# Mutating a nanobody against a DUF3006 domain protein

The target was a DUF3006 domain-containing protein from Bacillota.

Target sequence: MMESAVIDRIVDGRIAVLLVGEKQEQFLFPLEDLPKGAKEGSWLLVRIEEKKLLAAKLDEAKLAEAKKRIEAKLDRLRRRGRD

Starting nanobody, numbered sequentially along the chain: QVQLQESGGGLVQAGGSLRLSCAASGRTSSIGFMGWFRKAPGKEREFVAAIALSNDQTYYADSVKGRFAFSRDNAKNTVYLQMNSLKPEDTAVYYCVAFLSRRGSRSSPKDNGYWGQGTQVTVSS

Predicted structure:
């Protein structure tokens, strides 16, 4: 079962600290075990069993959702700025 | 604020063992994880091992996996790194590090990363 996670920080460029699930439980995994392009603030879908990372991928839906919110905010600012 | 006090370094023959300790004091309830880095002359600082304090998850660098082991006391303020089967390549200054949990702190990792002064480990052949 995949859980939602976010990379909270990357220590010394090597260790990613993930906040996982609704409880925001903290897990440590090597950055090299995470999908290419993962950085601080990246959202992931992960499968963790017995404190081991079994699968990880970027949460493209969350990334796309965030981009749409930013675009909507910019559009509102542009429209209000004309008035 | 967190203070870290390291101990347990020293000189040991190859194949020997040492146990490093790192005692944390101050606002220790805010610590999210603790770990060890090492620095040898002529090399970049290298991650060694870490433990997440919320769930006791441990992680080890490949170079030490199977030889080094974390433990901690019931108070959760002190971590130990048991170093077995030591090699001359393990010679370095070992630094304890603690990073605050964002849930227990308002500051960024840069602002709340705490490092000890280091303890020398020397492994002779």

All structures and binding changes here were computed, not measured, and reflect how a predictive model rated each variant's interface.

## F99Y and S108G

The first candidate changed two CDR3 residues, whose original contacts were unknown because the starting nanobody could not be placed reliably on the target. It scored above the start and became the incumbent. Y99 lay against target R9 and V11, while G108 made no lasting contact. A tyrosine ring suits both valine and the hydrocarbon stretch of arginine, but either mutation could have supplied the gain.

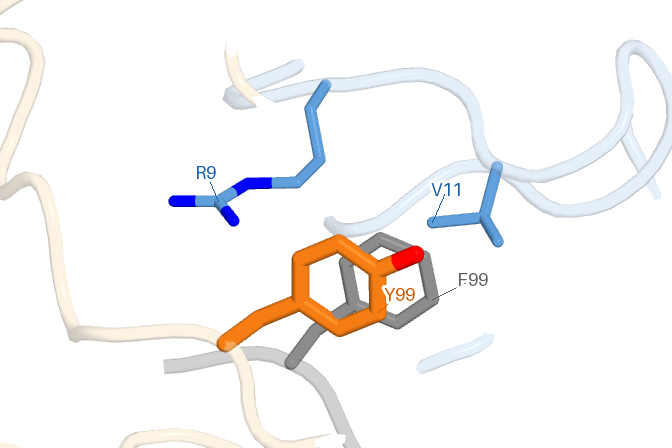
F99Y beside target R9 and V11, with the old side chain gray, the new one orange and target residues blue. The close-ups each come from a single predicted structure, whose polar contacts are dashed; the text counts only contacts that most of the models share.

## A50N and I51H

In CDR2, A50 and I51 each grazed target L28. Replacing them with asparagine and histidine gave a candidate that scored below the incumbent and was dropped. Its placement was uncertain. Polar groups may have been unwelcome beside leucine, or may have disturbed the nanobody's own packing.

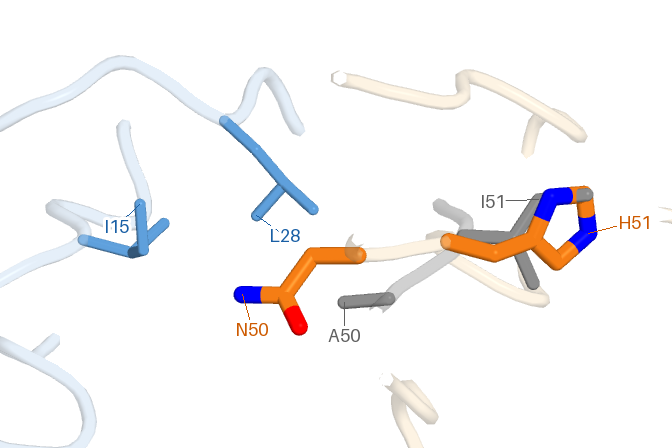
A50N and I51H near target I15 and L28.

## A52V

A52, also in CDR2, rested against target L28. With valine there, the nanobody was predicted to bind far better, and it became the incumbent. V52 kept L28 and reached target Q26, although binder F33 lost contact with target V11. The two extra methyl groups probably filled space along this target strand without burying a polar group.

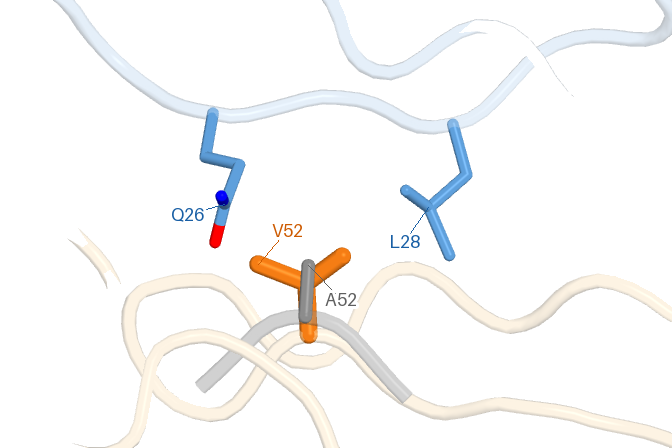
A52V with target Q26 and L28.

## S101Y and R103H

In CDR3, S101 brushed target L19 and Q26, and R103 leaned on L19. The double mutant scored far below the incumbent and was discarded. The nanobody shifted, bringing Y101 against target A66, K67 and I70, and H103 just within reach of target W43 and R69. Binder Y59 lost target F29, and binder D111 lost its salt bridge to target R9. The bulky tyrosine may not have fitted the original arrangement, though this pair could not establish that.

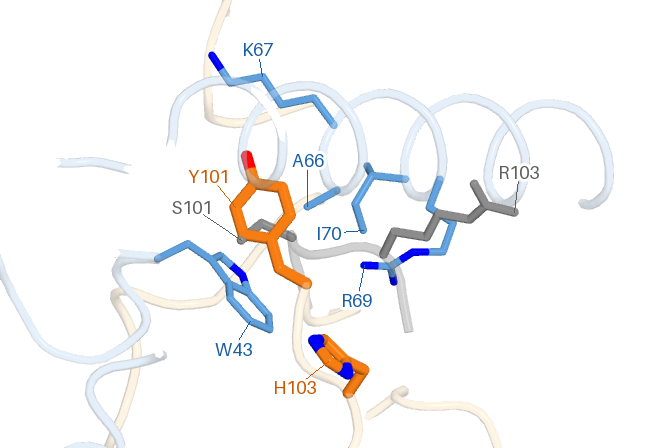
S101Y and R103H near target W43, A66, K67, R69 and I70, with the old binder laid onto the new pose.

## G32R and S101D

G32 in CDR1 lightly touched target Q26, as did S101, which also skimmed L19. This candidate put a charge at both positions. It was predicted to bind far worse and was set aside. No dependable placement emerged, so crowding by arginine and an unpartnered aspartate charge were only possible explanations.

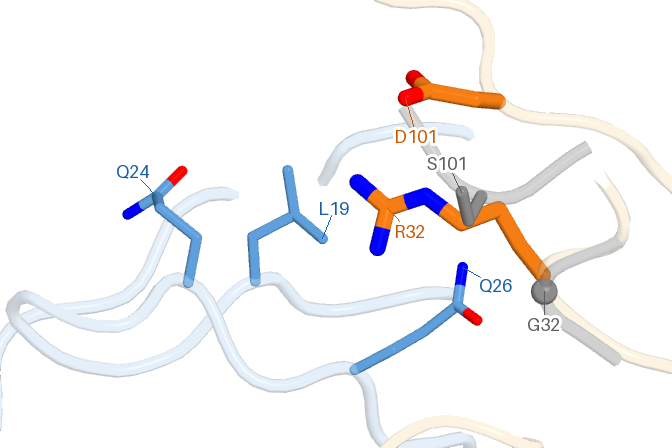
G32R and S101D laid onto the incumbent's pose, near target L19, Q24 and Q26.

## Q57N and Y99F

Q57 in CDR2 contacted target F27, L28 and K51 and hydrogen-bonded to the backbones of the last two; Y99 lay against target R9 and V11. Shortening the glutamine and removing the tyrosine hydroxyl left the candidate scoring far below the incumbent, which stayed.

F99 kept both neighbors, but N57 retained only its packing against K51. The nanobody moved: V52 left target L28, N55 lost its bonds with target Q26 and K51, and framework E44 and R45 engaged target R14 instead. Asparagine was plausibly too short to reach the target backbone, although the lost hydroxyl could also have mattered.

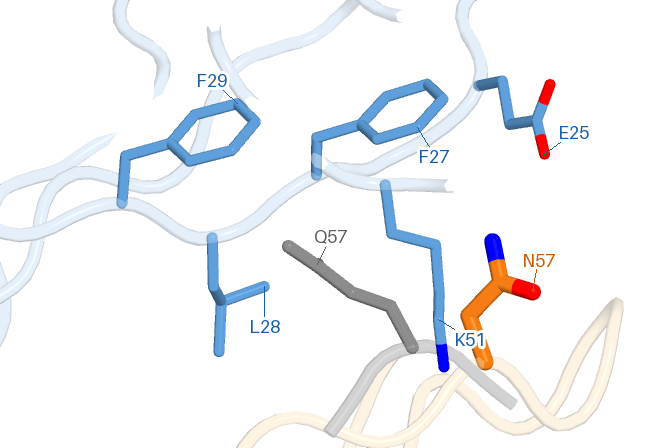
Q57N among target E25, F27, L28, F29 and K51.

## F33L

The CDR1 ring of F33 covered target V17, Q26 and L28. Leucine in its place scored far below the incumbent and was not kept. L33 reached only L28, and binder Y59 lost target F29. Hydrophobicity alone was evidently insufficient; the broad ring seemed necessary to span neighboring strands.

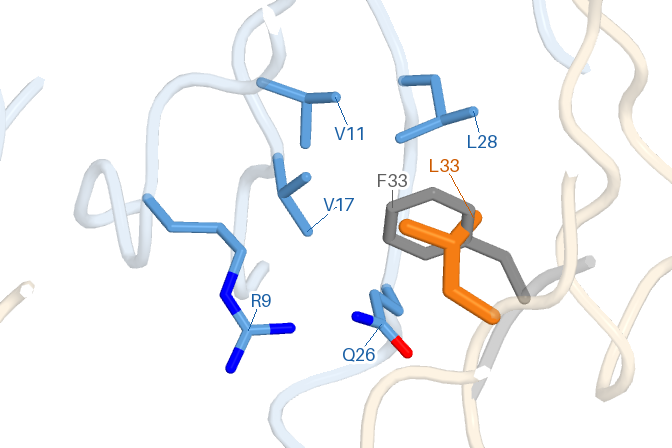
F33L with target R9, V11, V17, Q26 and L28.

## Y59F and G104S

Y59 in CDR2 sat against target I15, L28, F29 and P30, while G104 in CDR3 grazed target D8. The candidate scored about level with the incumbent, which was retained. F59 preserved the same contacts, suggesting that this nonpolar patch needed the ring more than the hydroxyl. S104 had no persistent partner. New hydrogen bonds from the backbone of binder S101 to target R9 and Q26, and from that of R103 to target D8, brought no net gain.

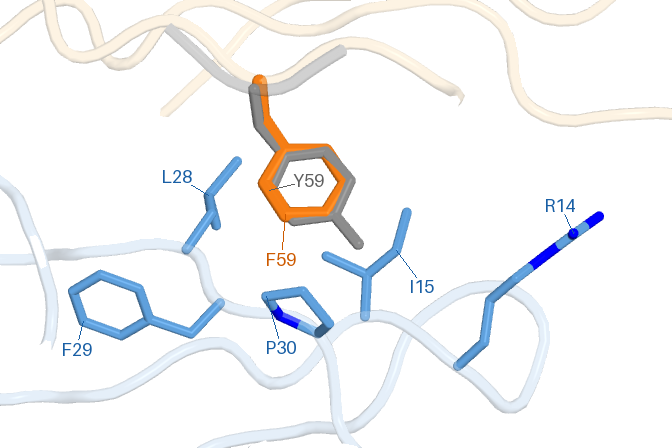
Y59F with target R14, I15, L28, F29 and P30.

## R102Y and S107E

Both CDR3 residues were peripheral: R102 brushed target D8 and R9, and S107 brushed R9. Predicted binding was far worse with the two mutations, and neither was carried forward. The model could not settle on a placement. Such light original contacts did little to explain the loss, though a changed loop shape might have.

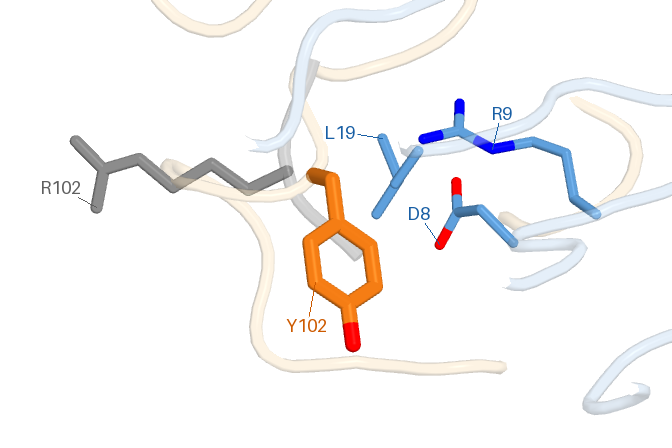
R102Y near target D8, R9 and L19.

## G32Y and N55P

G32 lay just within reach of target Q26. N55 in CDR2 hydrogen-bonded to target E25 and the Q26 backbone, and bonded through its own backbone to target K51. This candidate fell far below the incumbent and was rejected. Its position on the target was unresolved. Proline lacks both the side-chain amide and the backbone NH, so it probably broke that network, while tyrosine may have crowded position 32.

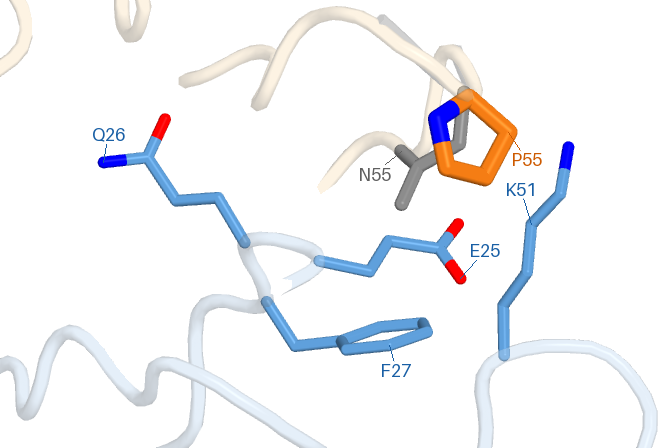
N55P laid onto the incumbent's pose, beside target E25, Q26, F27 and K51.

## F33Y and R103L

Here a hydroxyl was added to F33, which covered target V17, Q26 and L28, and leucine replaced R103, which rested on target L19. The pair was predicted to bind far worse, leaving the incumbent in place. No reliable complex was modelled. A hydroxyl could have been costly in the largely nonpolar space around F33, but its effect was inseparable from that of R103L.

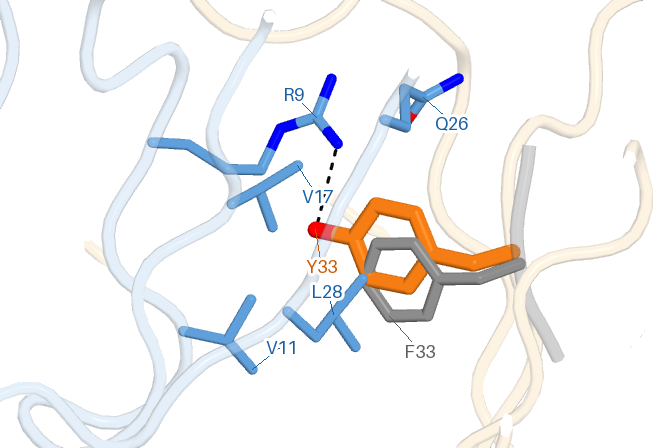
F33Y near target R9, V11, V17, Q26 and L28.

## Y99D and S107G

Y99 pressed against target R9 and V11, and S107 made marginal contact with R9. With aspartate and glycine substituted, the candidate scored far below the incumbent and was abandoned. It had no well-defined placement. Aspartate might in principle pair with arginine, but it removed the ring beside V11, and glycine may have loosened CDR3.

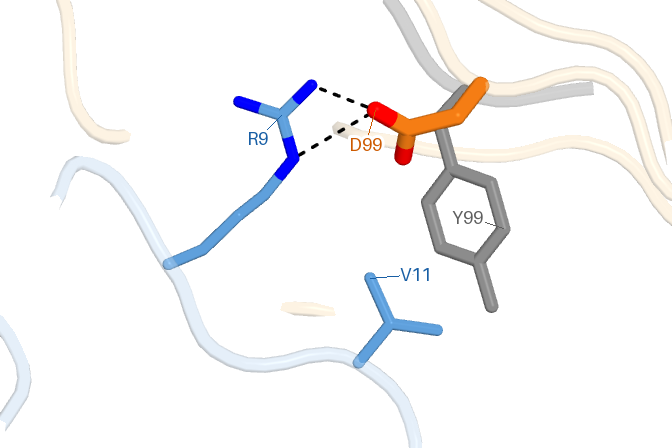
Y99D beside target R9 and V11.

## D111E

D111 in CDR3 formed a salt bridge with target R9. Lengthening it to glutamate left predicted binding essentially unchanged, and the incumbent stayed. E111 held no consistent contact, which suggested that the bridge contributed little.

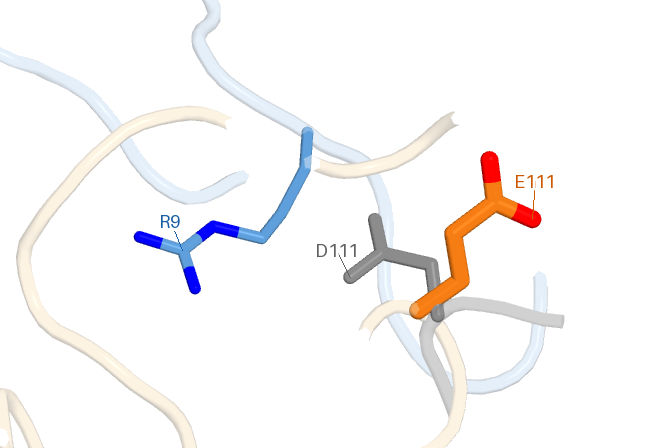
D111E near target R9.

## G32H and N55Y

Aromatic side chains replaced G32, which skimmed target Q26, and N55, which bonded with target E25, Q26 and K51. The result scored far below the incumbent and was not adopted. The model again found no trustworthy placement. Tyrosine was unlikely to reproduce asparagine's short-range bonds, and histidine may have been too large for a glycine site.

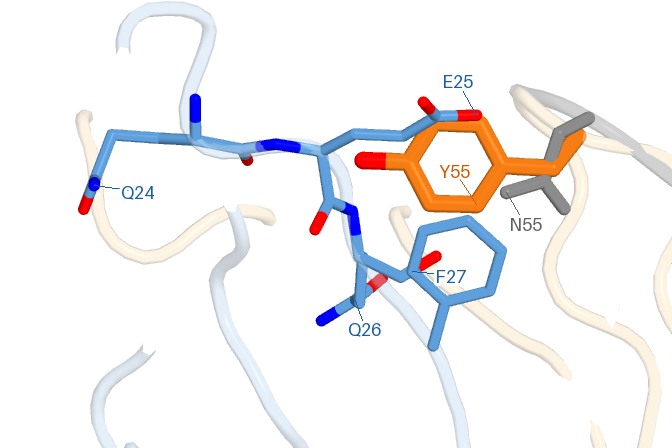
N55Y laid onto the incumbent's pose, near target Q24, E25, Q26 and F27.

## R103H

This candidate changed only R103, the residue leaning on target L19. It scored on a par with the incumbent and did not replace it. H103 merely grazed target D8 and R9, and the salt bridge from binder D111 disappeared, so both original contacts appeared dispensable. This also pointed to S101Y as the likelier cause of the earlier loss with S101Y and R103H.

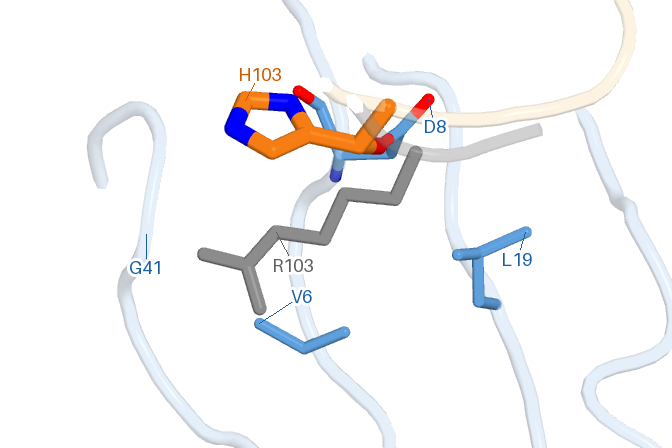
R103H near target V6, D8, L19 and G41.

## N55K

Lysine alone replaced N55, the hydrogen-bonding partner of target E25, Q26 and K51. The candidate was predicted to bind far worse and was dropped. It could not be positioned with confidence, despite offering a positive charge near E25. As the proline and tyrosine candidates had hinted, this site seemed to need a compact amide.

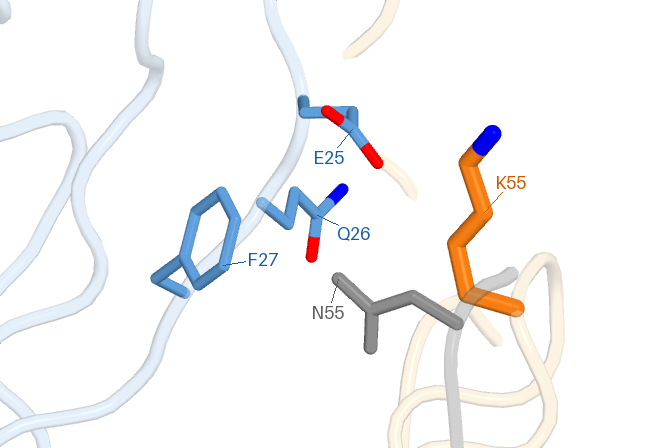
N55K beside target E25, Q26 and F27.

## S101L

S101, in light contact with target L19 and Q26, became leucine. This mutant scored far below the incumbent and was discarded. L101 only brushed target R9 and Q26, so the contacts did not explain the size of the loss. Tyrosine, aspartate and leucine had all appeared here in poorly scoring candidates, consistent with a loop position suited to a small, neutral residue.

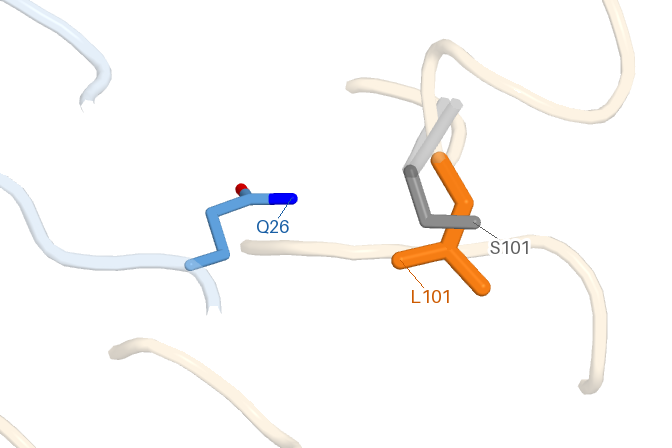
S101L near target Q26.

## The final design

The best design carried F99Y, S108G and A52V. It was predicted to bind far better than the start, with moderate confidence in the modelled interface.

Final sequence: QVQLQESGGGLVQAGGSLRLSCAASGRTSSIGFMGWFRKAPGKEREFVAAIVLSNDQTYYADSVKGRFAFSRDNAKNTVYLQMNSLKPEDTAVYYCVAYLSRRGSRSGPKDNGYWGQGTQVTVSS

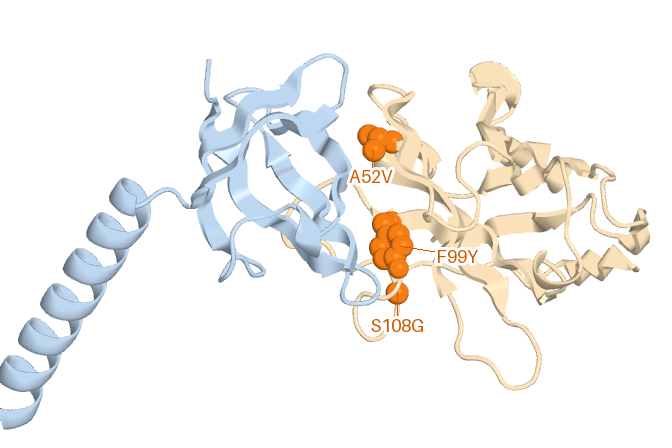
The final complex, with the target pale blue, the binder pale orange and side chains that differ from the start as orange spheres.

## What the target wanted from a binder

The predictions favored nonpolar coverage of the target's strands, especially around L28. On the binder, that meant phenylalanine at 33 across target V17, Q26 and L28, valine at 52 against Q26 and L28, and tyrosine or phenylalanine at 59 over I15 and L28 to P30. Binder Y99 covered target R9 and V11, although its benefit was never isolated. Framework F37 and F47 contacted target V11, D12 and I15 but went untested.

Beside this patch, the predictions favored amides of the right length: binder N55 for target E25 and the Q26 backbone, and probably Q57 for the backbones of L28 and K51. Binder positions 103 and 111 tolerated the conservative changes tried alone.

The clearest changes to avoid were leucine at binder position 33 or 101 and lysine at 55. Enlarging G32, making 50 and 51 polar, or removing the ring at 99 also looked unfavorable, though each was tested only in a double mutant.